# Packing and charge on the helical face of a Roseobacteraceae prophage protein

This site on a prophage protein from Roseobacteraceae posed a problem of mixed chemistry. Its helices exposed a long strip of leucine, methionine, isoleucine and alanine, with acidic side chains toward both ends. Covering such a surface meant shielding nonpolar groups from water without stranding the charges beside them.

The target sequence: MNEKMNDPSHRAYQVYALLRCAMLAEENETSGVDWTGTATVLGLAGELMASVIDSIELNEKAAQKEAA

The starting design, a 90-residue minibinder: SELIEILVLFVQVHESYFDTAYRKLAKKGVDPEVVSRLASEAREELSRVVRDALRSRSARELKRTFKEVVRIYDKHQDRIKELQRELRSQ

The predicted pose of the binder on its target:
């Protein structure tokens, strides 16, 4: 469901999973494989986390407006 | 918190990435002292980010911290690309 995919908690888990995969790839760098995918994962992780935090801030601001 | 744990891991992957990237530049012929200095600079900058994140009290502060990591990454990527260009022109 698209709403679940936009949920901040779900996106945070996706970032965590991507970062764990990238860390495993870096730990295996000595295998002789010329891995170049970490930069791509870091870019995606940064974008997703900016979105996650924006969602959290919007929810916080909405709650503050309703309490006012 | 989950956000802080993700940030710490984000930083750790960056640290590993730069260690590898700078080590490869040294293997290609960049002066090992230059490489060591730049790698140490990246590690020190990222260490400060982690310390700031552990003191964060809001999502807004963590957002700034994530953006600072990206800024550090972009700066070092520019340096790596410049060094790669210099190697090719030799």
């Amino acid at each position: 469901m698209n709403e679940k995919m936009n949920d901040p908690s779900h996106r945070a888990y996706q970032v965590y999973a991507l970062l764990r995969c990238a860390m495993l790839a870096e730990e295996n760098e000595t295998s002789g494989v010329d891995w170049t995918g970490t930069a791509t994962v870091l870019g995606l992780a940064g974008e997703l986390m900016a979105s996650v935090i924006d969602s959290i801030e919007l929810n916080e601001k909405a709650a503050q407006k309703e309490a006012a | 918190s989950e956000l802080i744990e993700i940030l710490v891991l984000f930083v750790q992957v960056h640290e590993s990435y730069f260690d590898t990237a700078y080590r490869k530049l040294a293997k290609k012929g960049v002066d090992p002292e230059v490489v060591s200095r730049l790698a140490s600079e990246a590690r020190e900058e990222l260490s400060r980010v982690v310390r700031d994140a552990l003191r964060s009290r809001s999502a807004r502060e963590l957002k700034r911290t994530f953006k600072e990591v990206v800024r550090i990454y972009d700066k070092h990527q520019d340096r790596i690309k410049e060094l790669q260009r210099e190697l090719r022109s030799q």

All structures and binding outcomes here were computational predictions, and none was measured in an experiment.

The binder's helix 1 lay along the strip, while its helix 3 met the target around M49, I53 and D54. A script chose the replacements, and each variant was built on and compared with the current lead, the best design up to that point. Replacements always refer to binder residues.

## The rims of the nonpolar strip

The variant with E2H, K63R and V70Q came out ahead of the starting design in the prediction. Like the lysine, binder R63 rested on target I53 and paired with D54, but it also formed a salt bridge to target E57, plausibly because its broad guanidinium group could span neighboring carboxylates. Binder H2 and Q70 made no lasting contact, though the gain could not be assigned to R63 alone. All three replacements were carried forward.

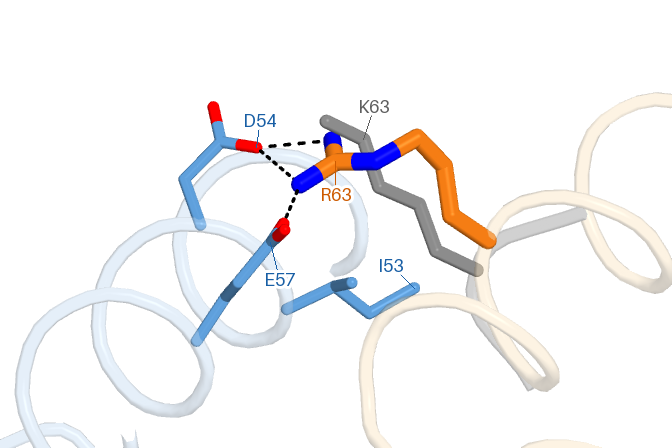
Binder K63R beside target I53, D54 and E57, with the old side chain gray, the new one orange and target residues blue. Only one of the repeated predictions is pictured each time, with dashes for its possible hydrogen bonds; the description keeps to bonds found in a majority of the models.

L9F with S16D gave a predicted loss and was set aside. Binder F9 kept the leucine's contacts with target Y16, L19 and R20 and added M23. Binder position 16 shifted from target E26 to M23, so the likely cost was a carboxylate placed against methionine and near another acid.

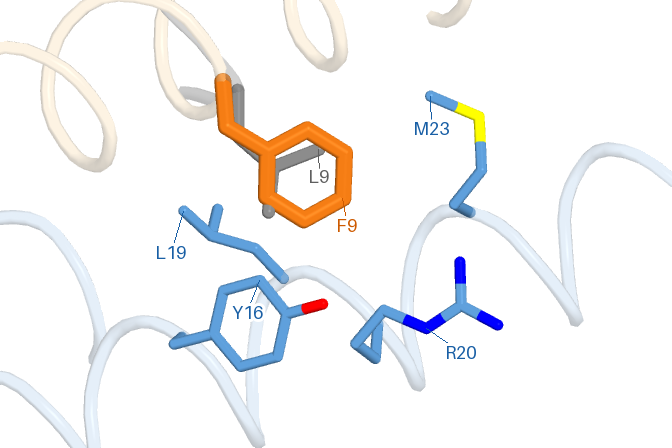
Binder L9F with target Y16, L19, R20 and M23.

Combining L3R and A59G put the design far behind the current lead in the prediction. Binder R3 lay against target I56, which the leucine had only grazed, while G59 gave up the alanine's packing on target I56 and E57. The salt bridge from binder R60 to target E57 also disappeared. Either a charge on nonpolar surface or a helix loosened by glycine could have been responsible.

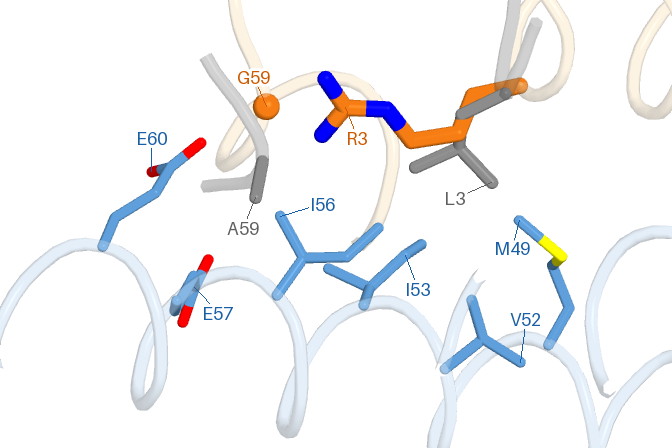
Binder A59G and L3R near target M49, V52, I53, I56, E57 and E60.

Y17F and L62V also produced a large predicted loss. Without its hydroxyl, binder residue 17 kept target T38 but left A39, and binder T20 and K24 lost touch with target E29. Binder V62 actually met target I53 more fully than the leucine had. Valine's poorer fit to helices may have mattered, but the contacts did not clearly explain so large a drop.

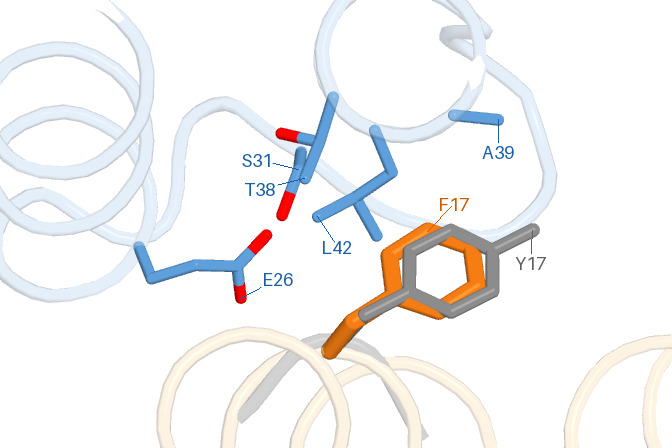
Binder Y17F among target E26, S31, T38, A39 and L42.

## The middle of the strip and the patch around target E57

With V13T and F66Y, the prediction was essentially level, and the current lead stayed. Binder T13, shaped much like valine, preserved contacts with target L19, M23 and L42. Binder Y66 retained the ring's packing on target G46, M49, A50 and I53 and added a hydrogen bond to the G46 backbone. Hydroxyls seemed tolerable here when shape was conserved.

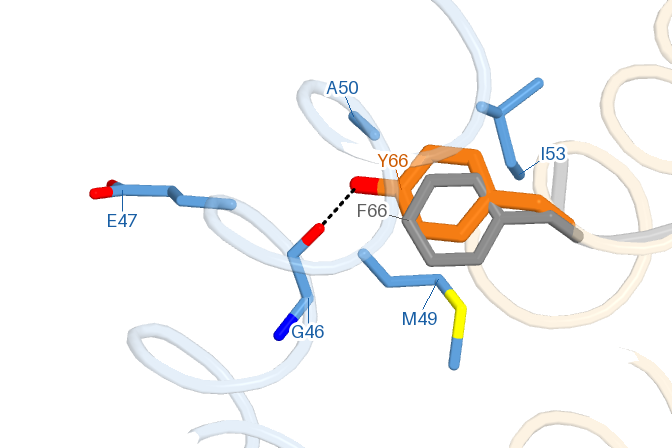
Binder F66Y against target G46, E47, M49, A50 and I53.

A large predicted loss followed R60D and R63Q. Both arginines had formed salt bridges with target E57, and binder R63 also with target D54. Afterward, binder Q63 offered D54 only a neutral hydrogen bond, and binder D60, despite a backbone hydrogen bond, brought a like charge close to E57. This acidic patch appeared to need positive partners.

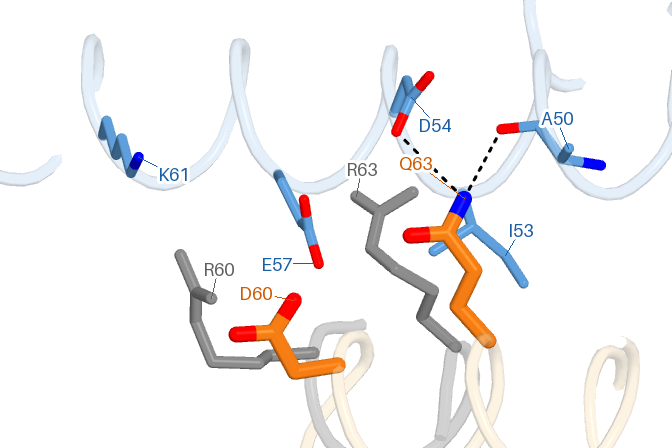
Binder R63Q and R60D with target A50, I53, D54, E57 and K61.

The H14R and A59M variant fell far behind in the prediction. Binder R14 touched target L42 as the histidine had, and binder M59 spread beyond target I56 and E57 to I53 and E60, while binder R60 lost its bridge to E57. The extra packing may have been outweighed by crowding at the acidic patch or by a charge beside L42.

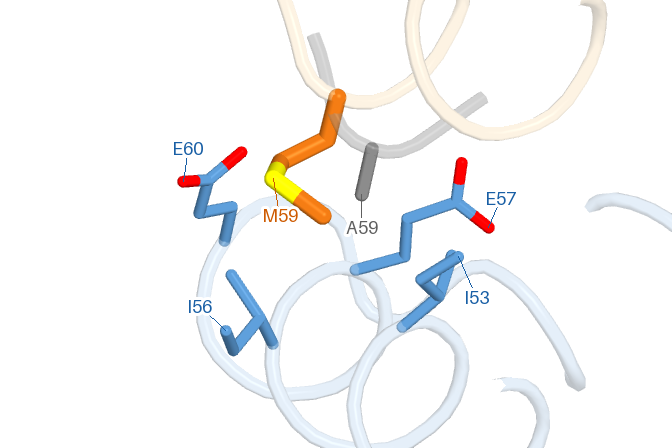
Binder A59M beside target I53, I56, E57 and E60.

## Helix 1 along target L42 and M49

L3I and H14I brought a predicted gain, and both entered the current lead. Where the leucine had only brushed the surface, binder I3 settled on target M49 and I56, and binder L7 also reached M49. Binder I14 replaced a polar ring with hydrocarbon against target L42. Either could have improved the nonpolar match, and neither was tested alone.

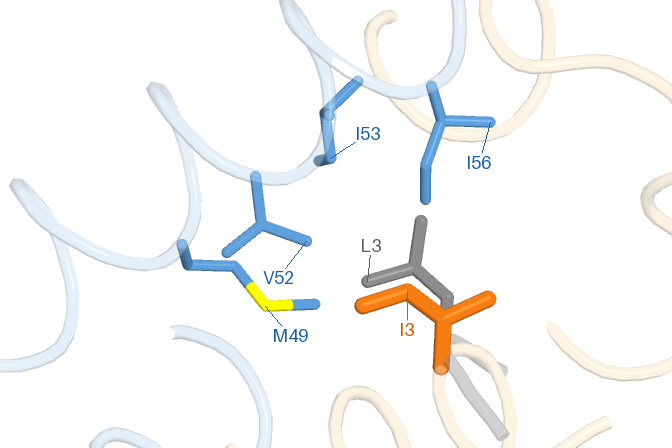
Binder L3I with target M49, V52, I53 and I56.

Pairing L9F with Y17F left the prediction about unchanged, and neither was kept. Binder F9 again added target M23, and binder F17 extended from target E26 and T38 to W35, A39 and L42. However, binder F10, V13 and I14 all lost L42, so packing was apparently traded between positions. The result cast suspicion on S16D and L62V in the earlier losses, although the current lead had since changed.

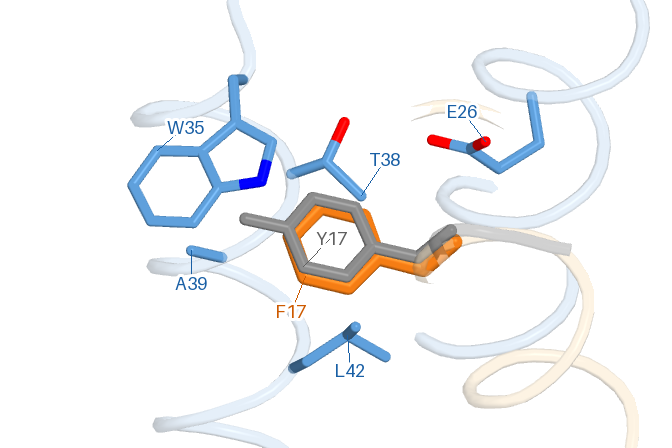
Binder Y17F near target E26, W35, T38, A39 and L42.

## The central side chains of helices 1 and 3

R63F together with Y73L came out far behind in the prediction. Binder F63 touched only target A50, giving up I53 and the salt bridges to D54 and E57. Binder L73 still met target L42 as the tyrosine had, which made the missing charge the likelier cause.

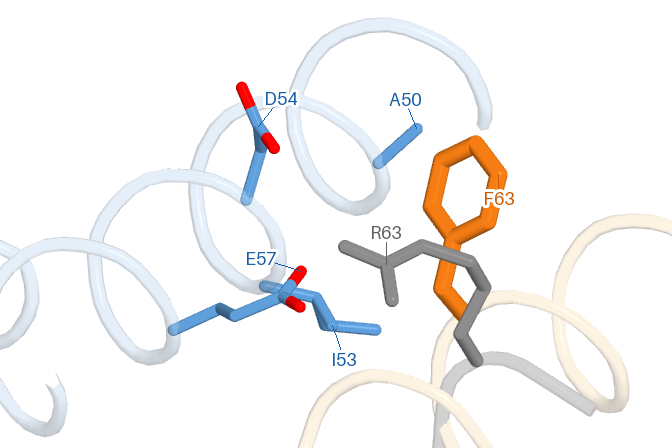
Binder R63F with target A50, I53, D54 and E57.

For F10I and R63M, the predicted loss was also large. The binder could not be placed reliably on the target, so its new contacts were unknown. Binder F10 had covered target L19, L42, A45 and G46, where small residues left room for a ring. Isoleucine may have underfilled that hollow, but the simultaneous removal of the charge at binder position 63 prevented a clean attribution.

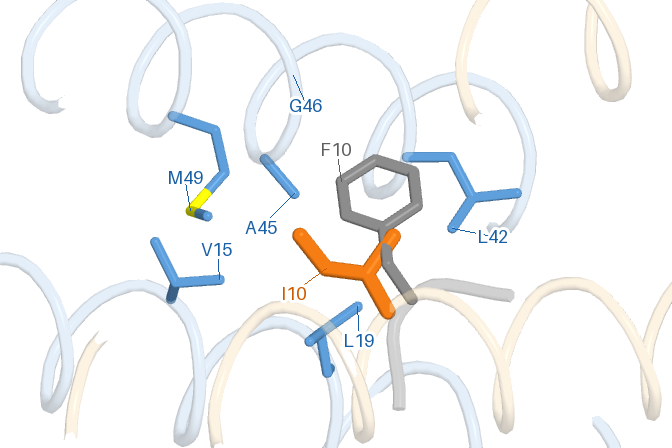
Binder F10I with target V15, L19, L42, A45, G46 and M49.

The variant carrying I6T and F66N came out behind in the prediction. Binder T6 kept target V15, Y16 and M49 but exchanged packing on A12 for a hydrogen bond to its backbone. Binder N66 held target M49 and I53 while losing G46 and A50. New hydrogen bonds, including one from binder Q70 to the target G46 backbone, apparently did not repay the lost nonpolar cover.

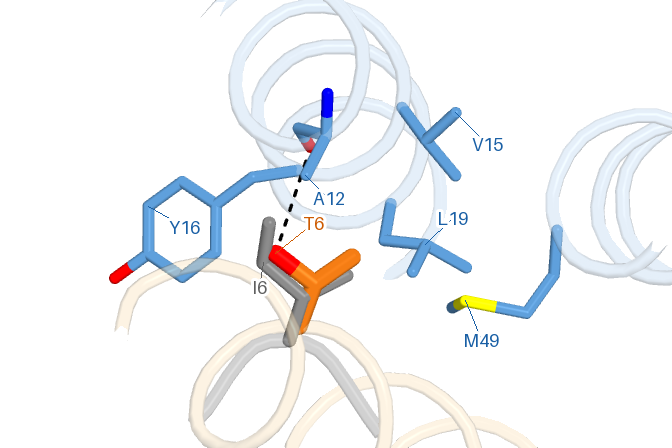
Binder I6T among target A12, V15, Y16, L19 and M49.

V13E, I14S and K24L together led to a large predicted loss. Binder E13 kept target M23, lost L19 and L42, and sat near the like charge of E26, while binder S14 scarcely reached L42. Binder L24 leaned on target W35 in place of the lysine's salt bridge to E29 and hydrogen bond to the S31 backbone. Polar groups on the strip and a nonpolar one at the acidic loop probably reversed the pattern this surface preferred.

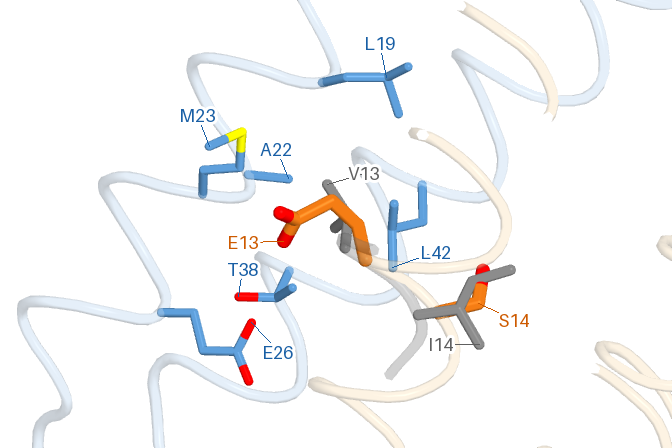
Binder V13E and I14S facing target L19, A22, M23, E26, T38 and L42.

The prediction placed the combination of L9F, R63K and F66V behind the current lead. Binder F9 once more added target M23, and binder K63 kept the bridges to target D54 and E57 but left I53. Binder V66 no longer reached target G46. Since asparagine had also lost that contact and tyrosine had kept it, an aromatic ring seemed the better fit at binder position 66.

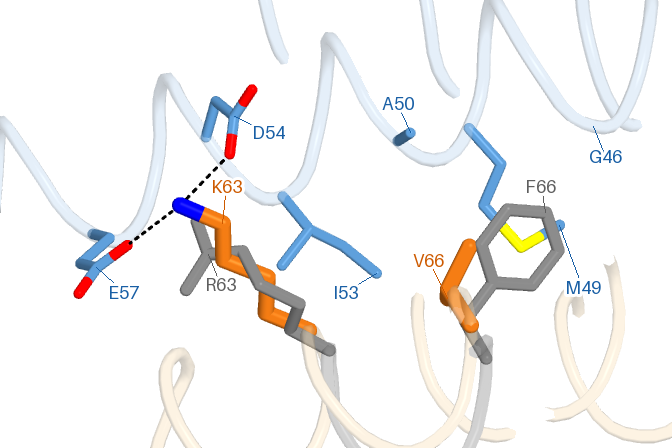
Binder F66V and R63K with target G46, M49, A50, I53, D54 and E57.

## The target loop from E29 to W35

S16T, T20R and K28L made no appreciable difference to the prediction and were not retained. Binder T16 touched target M23 as well as E26. Binder R20 replaced a hydrogen bond to target E26 with salt bridges to E26 and E29 and a hydrogen bond to the W35 backbone, while binder L28 lost a faint contact with target G32. The new bridges may have been too exposed to add much, or were offset by removing the lysine.

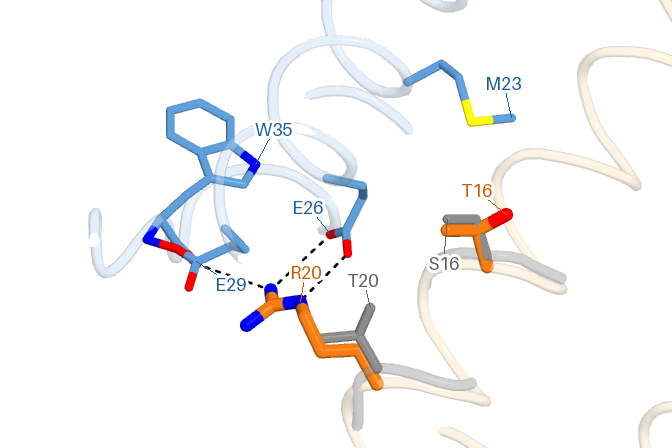
Binder T20R and S16T near target M23, E26, E29 and W35.

Y22F with Q84R came out ahead in the prediction and became the current lead. Binder residue 22 had no persistent target contact in either form. Binder R84, unlike the glutamine, lay against target D34 and formed a salt bridge with it. This link to the loop was the likelier source of the gain, though an effect of F22 within the binder remained possible.

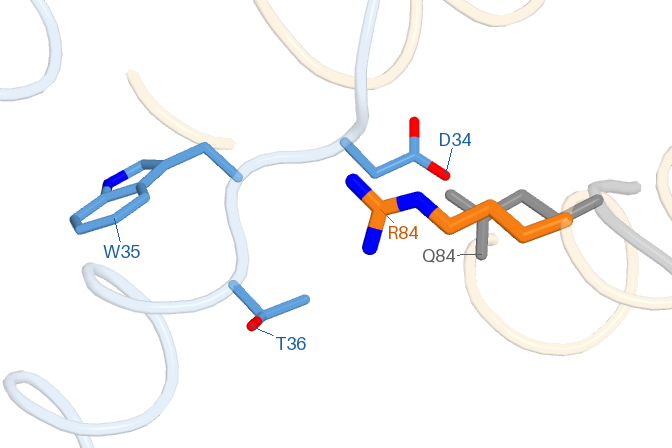
Binder Q84R beside target D34, W35 and T36.

Introducing L62E and R84K caused a large predicted loss, so both were dropped. Binder E62 lost the leucine's packing on target I53, and binder K84 lost target D34 despite remaining positive. Binder I3, I6 and L7 also shed contacts. Lysine's shorter reach and an acid beside the nonpolar strip were both plausible causes.

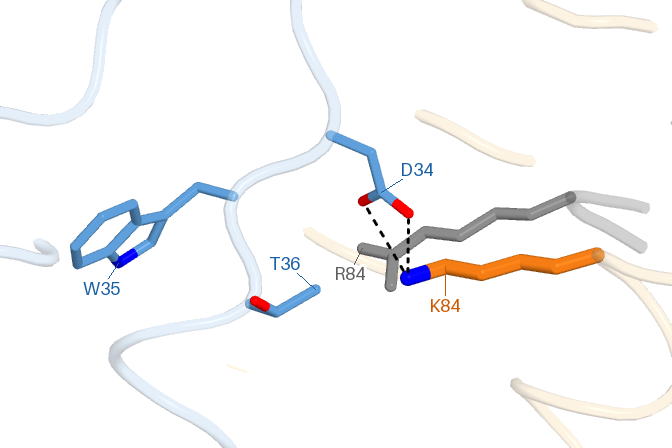
Binder R84K beside target D34, W35 and T36.

## The interface as a whole

The best design overall was the variant that added Y22F and Q84R to E2H, K63R, V70Q, L3I and H14I. It came out far ahead of the start in the prediction, with a confidently modelled interface.

Its sequence: SHIIEILVLFVQVIESYFDTAFRKLAKKGVDPEVVSRLASEAREELSRVVRDALRSRSARELRRTFKEVQRIYDKHQDRIKELRRELRSQ

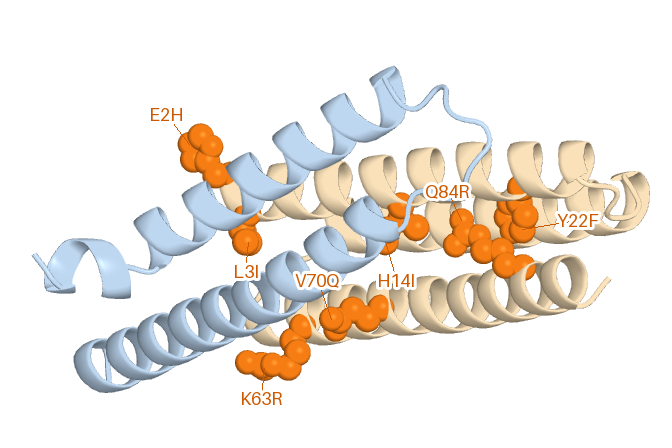
The final complex, with the target pale blue, the binder pale orange and side chains that differ from the start as orange spheres.

The predictions favored a nonpolar center with positive charges toward its ends, although every positional preference was inferred from grouped replacements. On helix 1, aliphatic side chains at binder positions 3, 6, 7, 9, 13 and 14 covered the strip, and binder F10 lay over target A45 and G46. On helix 3, the favored pattern was alanine at 59, leucine at 62 and an aromatic ring at 66. Binder arginines at 63 and 84 matched the target's D54/E57 patch and D34 respectively, and binder K24 paired with target E29.

Predicted losses accompanied charged side chains at binder positions 3, 13, 14 or 62, acids at 16 or 60, glycine or methionine at 59, smaller side chains at 6, 10 or 66, and every neutral residue tried at 63. Extra contacts alone did not ensure a predicted gain, so the predictions favored additions that left the central packing and the salt bridges to target D54 and E57 in place.